User: What surface does this antibody Fv cover on the HP domain of human actin-binding LIM protein 3?

Target: MREYKIYPYELLLVTTRGRNRLPKDVDRTRLERHLSQEEFYQVFGMTISEFDRLALWKRNELKKQARLF

Starting design: VH: QVQLVQSGAEVKKPGSSVKVSCKASGYTFTTHTISWVRQAPGQGLEYLGYIRPIVLVTNYNDKFKGRVTITADKSTSTAYMELSSLRSEDTAVYYCARLAGLSPSDDIFVWGQGTMVTVSS VL: DVVMTQSPLSLPVTLGQPASISCRSSQSILDSDGNTTFYWFQQRPGQSPRRLIYKISNRASGVPDRFSGSGSGTDFTLKISRVEAEDVGVYYCMQMLQQLLTFGQGTKLEIK

This is the structural model for those sequences.
């Protein structure tokens, strides 16, 4: 079972400037998993359980809006 | 103490716009969603929309899409709601509210004091 | 869209008597983790709404124990065991599943 180390949202942002360097131990395909439960809720407005029940296209749209895609 | 302090009452003419501010204090502004709700005289509570300040994502009640714009300024811990093309039916008290989070320890739903907006010719 | 329906919309009550307000949602409002995003607010005449009950049955700070909330799934009840003059006002139920707010129509409590 993979355990995701928790990082603040600001450290997980995907930017176009190249200044935000992702921590080396993140899963770049699941950046949202590196959020705490509370920060996940505040970023997406739902729990991770609710998020995981969404269709893939919707999860990707939400991740793009949050700059975690 | 979590507190939301709104801007003062406004009197507006039909066709104009109003922008109400909501300054948050007592917590880290980006950690909770701010919603806007209004109440016409003698009427119930009506949801307008929200903003999640950490990501600046908004949602609007379809009834108001096209006329409502919700924004936030993280540097001043302030959310804003702007309603355009005002009509007399928009006369109401406008509230901001901070939504509760998941943690029980410090996450409570909080109302602002309300801002009366009167639309008259 | 979740619709919240309160009954009654008008509730005249004799001082000292119990009062009961029902709120029904058009669909379950439990989140996927089993938590409930259901609230009761009290609005006294001329005032902002204030939080009365959160998460179905928990009284907010400063709310007298004569107020109680109950319910599950789609059916929720606010009870006042003995109505006092200060309880006059309008009571609203609200849900905030996925941070989308939906309010009941309000129940106006008056003293007969």
């Amino acid at each position: 079972m993979r355990e995701y180390k928790i990082y603040p949202y600001e450290l997980l942002l995907v930017t176009t400037r190249g200044r935000n360097r992702l921590p080396k131990d993140v899963d770049r395909t699941r950046l949202e998993r590196h959020l705490s439960q509370e920060e996940f809720y505040q970023v997406f407005g739902m729990t991770i359980s609710e998020f995981d029940r969404l269709a893939l296209w919707k999860r990707n749209e939400l991740k793009k809006q949050a700059r975690l895609f | 103490q979590v507190q939301l302090v709104q801007s003062g009452a406004e009197v507006k003419k039909p066709g104009s716009s109003v922008k109400v501010s909501c300054k948050a204090s007592g917590y880290t502004f980006t950690t909770h969603t701010i919603s806007w709700v209004r109440q016409a005289p003698g009427q119930g509570l009506e949801y307008l929309g929200y903003i999640r300040p950490i990501v600046l994502v908004t949602n609007y009640n379809d009834k108001f899409k096209g006329r409502v714009t919700i924004t936030a300024d993280k540097s001043t811990s302030t959310a804003y709601m702007e309603l355009s093309s005002l009509r007399s039916e928009d006369t109401a008290v406008y509230y901001c509210a901070r939504l509760a989070g998941l943690s029980p320890s410090d996450d409570i739903f909080v109302w602002g004091q309300g801002t009366m907006v009167t639309v008259s010719s | 869209d979740v619709v919240m329906t309160q009954s009654p919309l008008s509730l005249p009550v004799t001082l000292g008597q119990p009062a009961s307000i029902s709120c029904r949602s058009s669909q379950s409002i439990l989140d996927s983790d089993g938590n409930t995003t259901f609230y009761w607010f009290q609005q006294r005449p001329g005032q902002s709404p204030r939080r009365l009950i959160y998460k179905i049955s928990n009284r907010a700070s400063g709310v007298p124990d004569r107020f109680s909330g109950s319910g599950s799934g789609t059916d929720f009840t606010l009870k006042i065991s003995r109505v006092e003059a200060e309880d006059v006002g309008v009571y609203y139920c609200m849900q905030m599943l996925q941070q989308l707010l939906t309010f009941g129509q309000g129940t106006k409590l008056e003293i007969k």

Reply: It covers the helix around E38 to F44, the G45 to T47 loop, the next helix at S49 and E50, and a hydrophobic patch where Y9 and A66 meet V43. Binder residues carry VH or VL, target residues have no prefix, and numbering is sequential along each chain. All structures and binding effects are computed estimates, untested by experiment.

User: Does VL S32Y+D33H favour or disfavour binding?

Reply: Neither, by prediction, so the start stays. The tyrosine reaches R53 but leaves E50, and the histidine loses the aspartate's hydrogen bonds to T47 and S49.

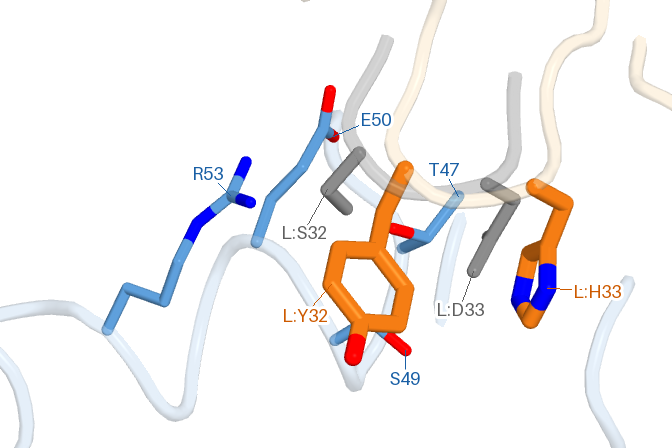
VL S32Y+D33H near T47, S49, E50 and R53, with old side chains gray, new ones orange and target residues blue. Dashes in these pictures mark polar contacts in a single prediction; the text counts only contacts that most of the models share.

User: Does VH R52L+G101K raise, lower or preserve binding?

Reply: It lowers predicted binding. Leucine still covers F44 and G45 but cannot replace arginine's hydrogen bond to the V43 backbone. The lysine only grazes E38 and Y41. Either could be responsible.

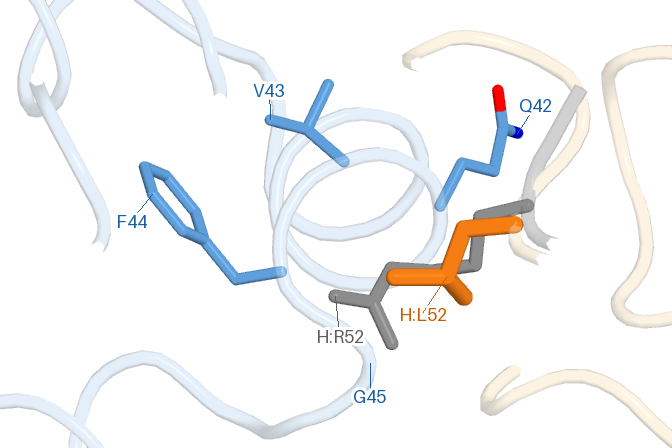
VH R52L beside V43, F44 and G45.

User: Sort VH R52H + VL D31N: stronger binder, weaker binder or no change?

Reply: A much weaker binder, as modelled. The old residues met V43 to G45 and E50, respectively. The variant has no reliable placement, so contacts cannot explain the loss.

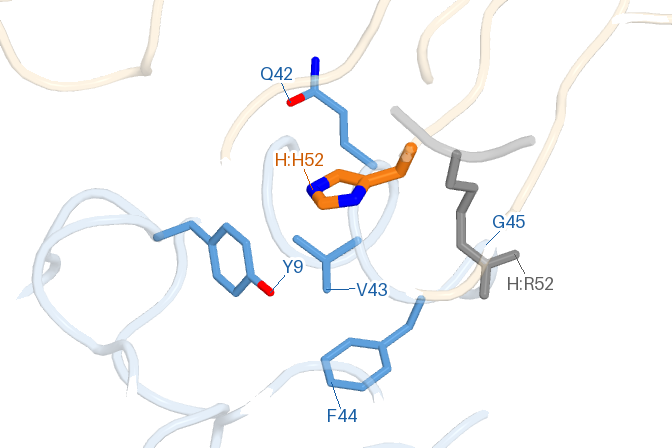
VH R52H with V43, F44 and G45.

User: VL S32A+Q98R: keep or toss?

Reply: Keep; predicted binding improves greatly, making this the best design so far. Where glutamine hardly reached the target, arginine lies against M46 and forms a salt bridge with E50, despite nearby R53. The alanine fits against S49, E50 and now R53. Charge pairing plausibly helps, though neither mutation is isolated.

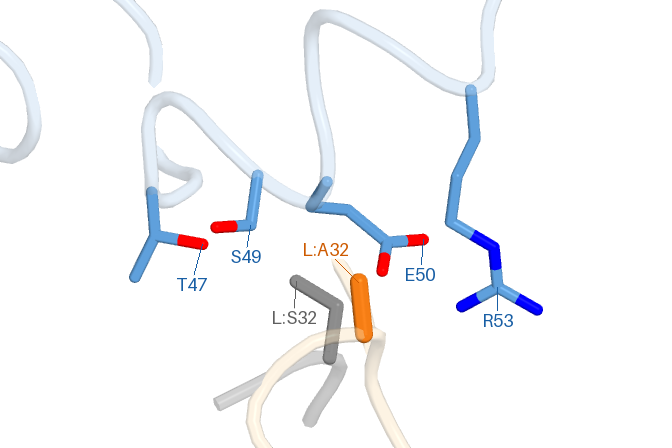
VL S32A beside S49, E50 and R53.

User: Does adding VH H32Y+I54F + VL Q99G weaken binding?

Reply: No, computed binding looks unaffected, and ties are not carried forward. Phenylalanine keeps isoleucine's Y9, Q42 and V43 contacts and adds E39. Glycine largely releases G45, and VH 32 stays off the interface.

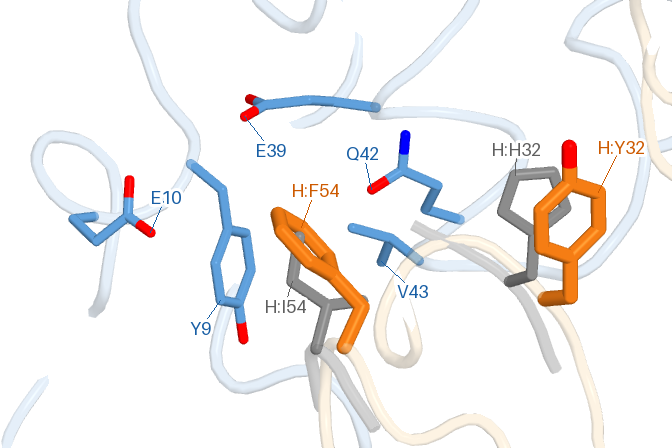
VH H32Y+I54F with Y9, E39, Q42 and V43.

User: My colleague thinks VH I54F+V55D+V57N binds more poorly. Is that true?

Reply: Yes, far more poorly by prediction, with no dependable pose. VH V55 sat against Y9, V43 and A66, and VH V57 against Q65. Burying aspartate in that hydrophobic patch is a likely cost.

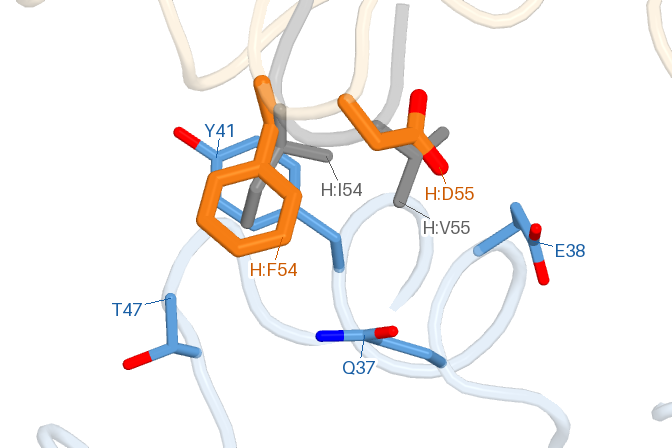
VH I54F+V55D with Q37, E38, Y41 and T47, the old binder overlaid on the new pose.

User: Is VH T31S + VL L97R favourable for binding?

Reply: It is predicted to be neutral. Serine loosens the Q42 contact. The new arginine forms a salt bridge with E50 while VL R98 loses its packing there, so another positive charge may be redundant.

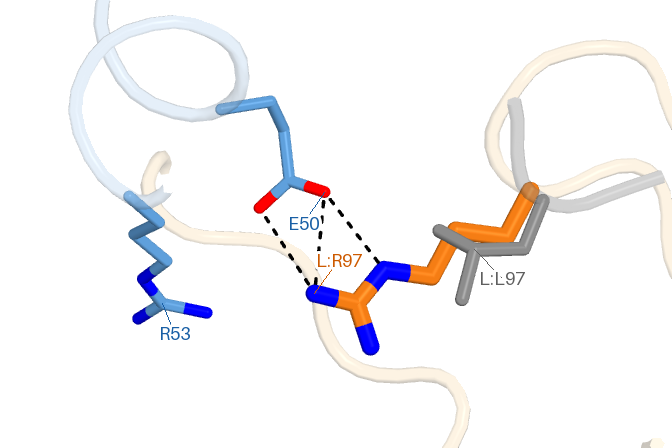
VL L97R near E50 and R53.

User: Which way does VH V55M + VL A32Y+Q99Y move binding?

Reply: Sharply down in the prediction, and the pose changes. Methionine leaves Y9 and V43 for F44, L62 and Q65; VL Y32 leaves the E50 region for Q37; VL Y99 moves from G45 toward E38. The larger side chains may not fit the original arrangement.

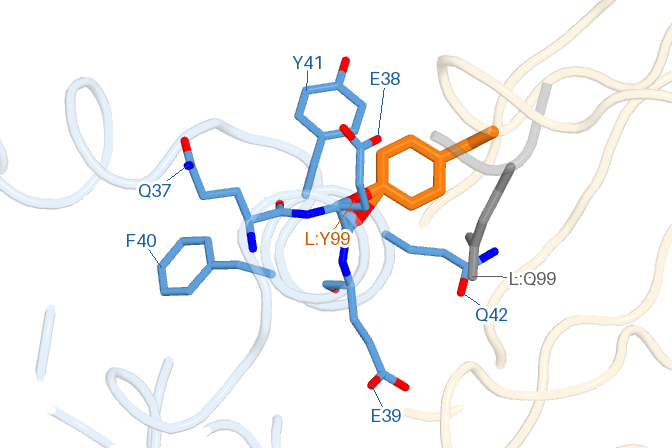
VL Q99Y with Q37 to Q42, the old binder overlaid on the new pose.

User: Stronger, weaker or unchanged for VL A32S+Q99G?

Reply: Much weaker, as computed. Serine hydrogen-bonds to E50 and R53 but leaves S49, glycine gives up G45, and VH R52 slips off F44 and G45. VL Q99G was tolerated earlier, so the combination may matter.

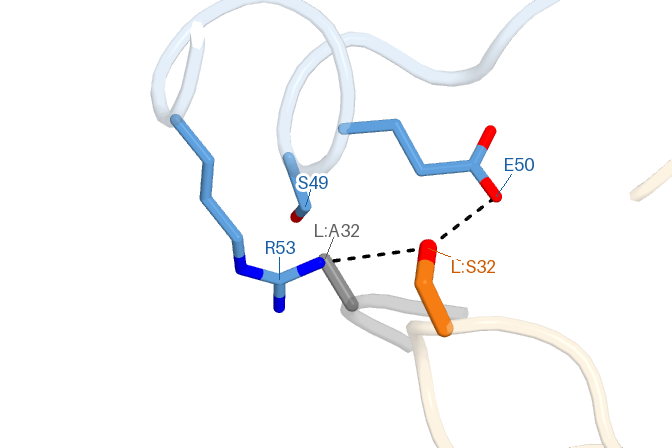
VL A32S beside S49, E50 and R53.

User: Is VH V57I + VL A32S+Q99L worth keeping?

Reply: Predicted binding is unaffected, so it is left out. Leucine trades G45 for Y41, serine hydrogen-bonds to T47 and the E50 backbone, and isoleucine only brushes Q65. Serine at VL 32 can evidently be tolerated.

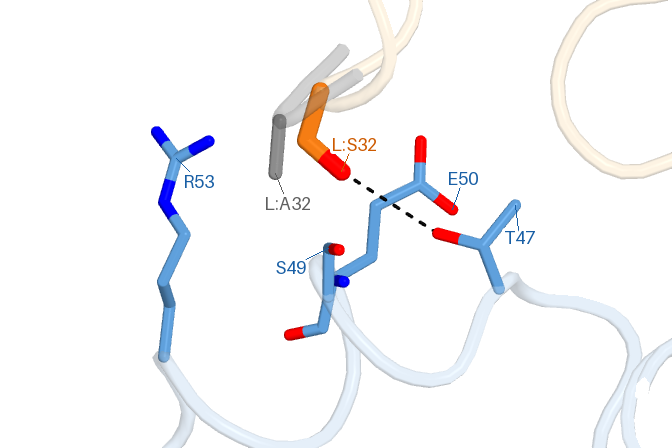
VL A32S with T47, S49, E50 and R53.

User: Does VH T31S+R52S+V57L weaken binding?

Reply: No, modelled binding holds level. VH S31 loosens from Q42, but VH S52 hydrogen-bonds to the Q42 and V43 backbone. The leucine reaches F44 and L62, and VH Y50 takes over F44 and G45, perhaps compensating for the arginine.

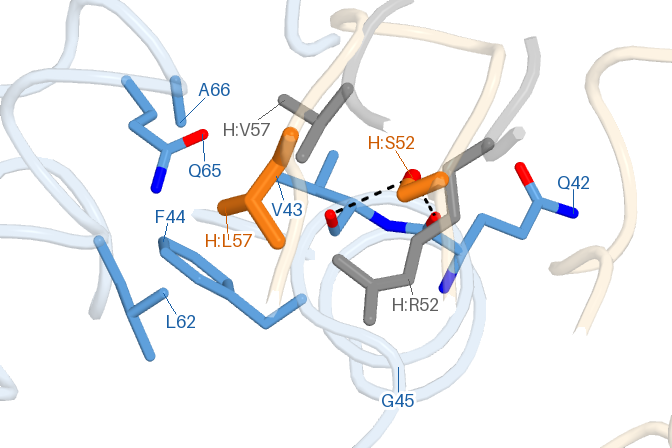
VH R52S+V57L with Q42 to G45, L62 and Q65.

User: My colleague expects poorer binding from VH A100P + VL T36I+Q99L. Do you agree?

Reply: No, it is predicted to bind slightly more strongly and becomes the best design so far. Leucine keeps G45 and adds Y41, whose ring suits a nonpolar neighbour, while VH T33 gains hydrogen bonds to Q42. The proline and isoleucine make little or no contact, but could act indirectly.

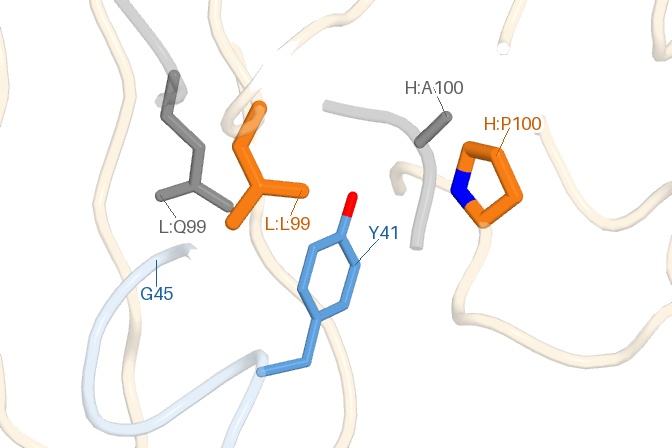
VH A100P + VL Q99L near Y41 and G45.

User: Does VH G101H + VL L99I favour or disfavour binding?

Reply: It disfavours predicted binding. Histidine presses against E38, Y41 and Q42, where glycine made little contact, but isoleucine loses Y41 and VH T33 loses its Q42 hydrogen bonds. The added contact apparently does not repay those losses.

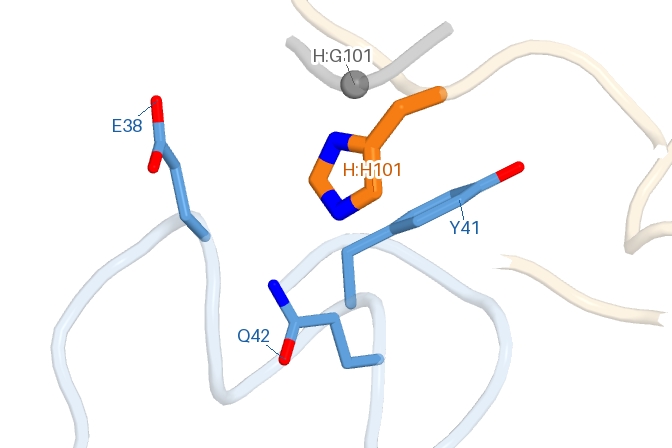
VH G101H beside E38, Y41 and Q42.

User: Is binding raised, lowered or preserved by VH L56G + VL L99G?

Reply: Lowered, in the prediction. Removing the VL leucine uncovers Y41 and G45, and the bonds from VH T33 to Q42 disappear again. VH 56 has no lasting contact either way, though glycine might loosen its loop.

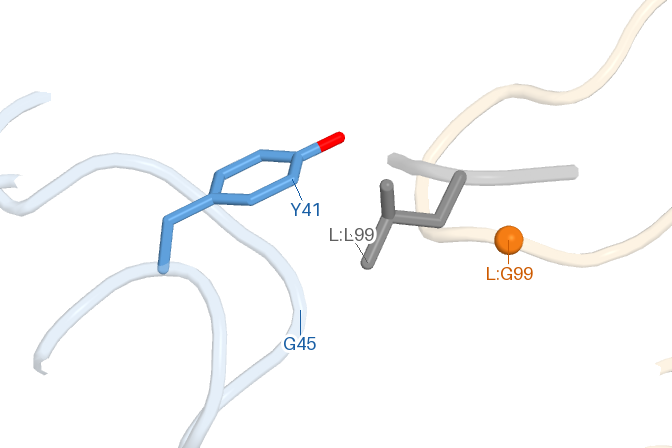
VL L99G with Y41 and G45.

User: How would you classify VL D31H+R98S?

Reply: As a weaker predicted binder. Histidine replaces a like-charge contact with a hydrogen bond to E50, but serine forfeits the salt bridge. That supports a role for positive charge opposite E50.

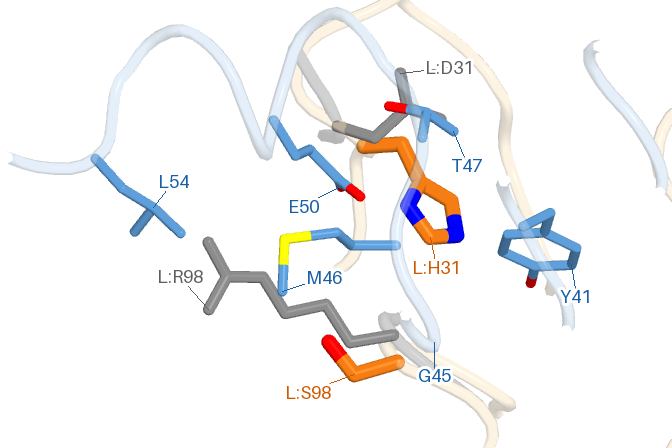
VL D31H+R98S near G45, M46 and E50.

User: VH V57I + VL T37N: keep or toss?

Reply: Keep; computed binding improves slightly, giving a new best design so far. The longer isoleucine rests against Q65, which valine only skimmed. VL 37 makes no stable contact, but its share cannot be separated.

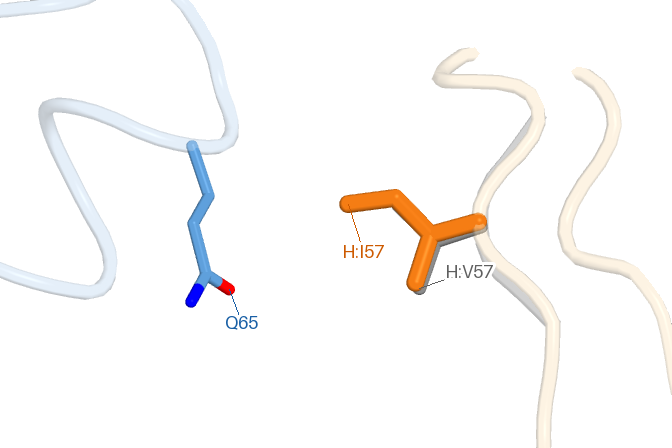
VH V57I beside Q65.

User: Does VL A32S+M96R+L99P weaken binding?

Reply: Yes, the predicted loss is large. Serine hydrogen-bonds to R53 and arginine to Y41, but the serine leaves S49 and E50, proline abandons Y41 and G45, and VH T33 releases Q42. The new polar contacts seem a poor exchange.

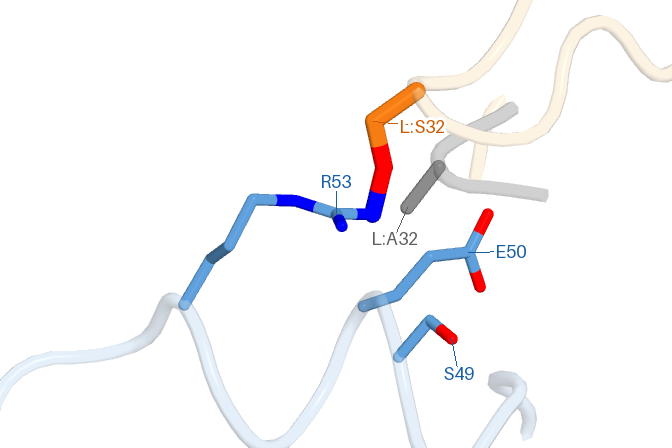
VL A32S near S49, E50 and R53.

User: Does VL A32S+N37S bind more poorly, as my colleague suspects?

Reply: No, predicted binding is comparable, so the design stays as it was. VL S32 keeps S49 and E50 but loses R53, and VL 37 remains off the interface. Elsewhere, VH K74 gains a salt bridge to E10.

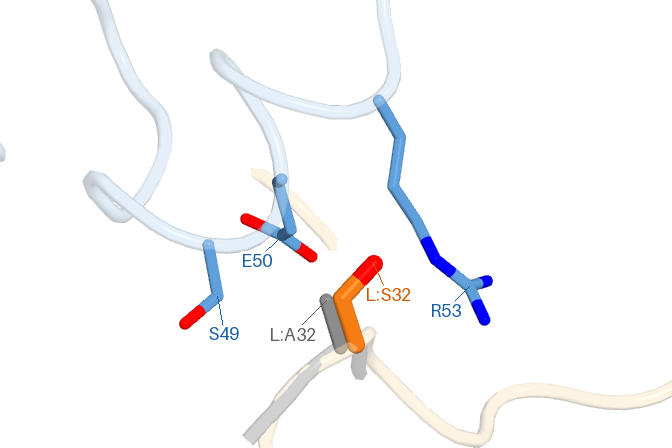
VL A32S with S49, E50 and R53.

User: Which design is best overall?

Reply: The one carrying VH V57I+A100P + VL S32A+T36I+T37N+Q98R+Q99L. It is predicted to bind far better than the start, with a confidently modelled interface.

Final design: VH: QVQLVQSGAEVKKPGSSVKVSCKASGYTFTTHTISWVRQAPGQGLEYLGYIRPIVLITNYNDKFKGRVTITADKSTSTAYMELSSLRSEDTAVYYCARLPGLSPSDDIFVWGQGTMVTVSS VL: DVVMTQSPLSLPVTLGQPASISCRSSQSILDADGNINFYWFQQRPGQSPRRLIYKISNRASGVPDRFSGSGSGTDFTLKISRVEAEDVGVYYCMQMLRLLLTFGQGTKLEIK

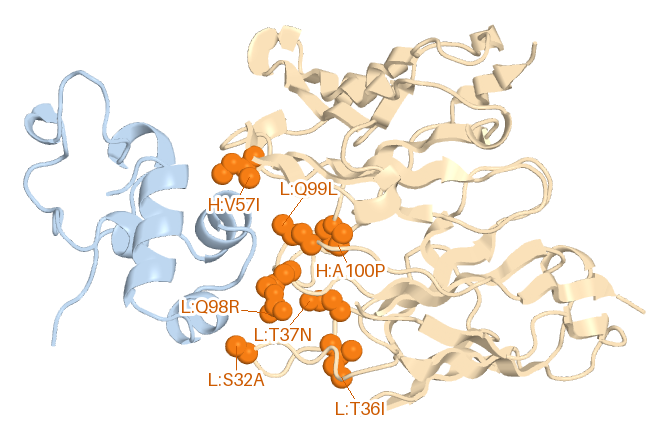
The final complex, target pale blue and binder pale orange, with side chains that differ from the start as orange spheres.

User: What does this target want from a binder?

Reply: The predictions favour a positive charge at VL 98 facing E50, a small residue at VL 32 beside it, and leucine at VL 99 across Y41 and G45. They favour nonpolar side chains at VH 54 and 55 over Y9 and V43, and at VH 57 against Q65. Hydrogen bonds run from VH T33 to Q42, from VH R52 to the Q42 and V43 backbone, from VL D33 to T47 and S49, and from the backbone of VH L102 and VH S103 to E38.

They argue against aspartate or methionine at VH 55, leucine or histidine at VH 52, large residues at VH 101, and tyrosine or proline at VL 99. Every trial combined mutations, so each preference is an inference.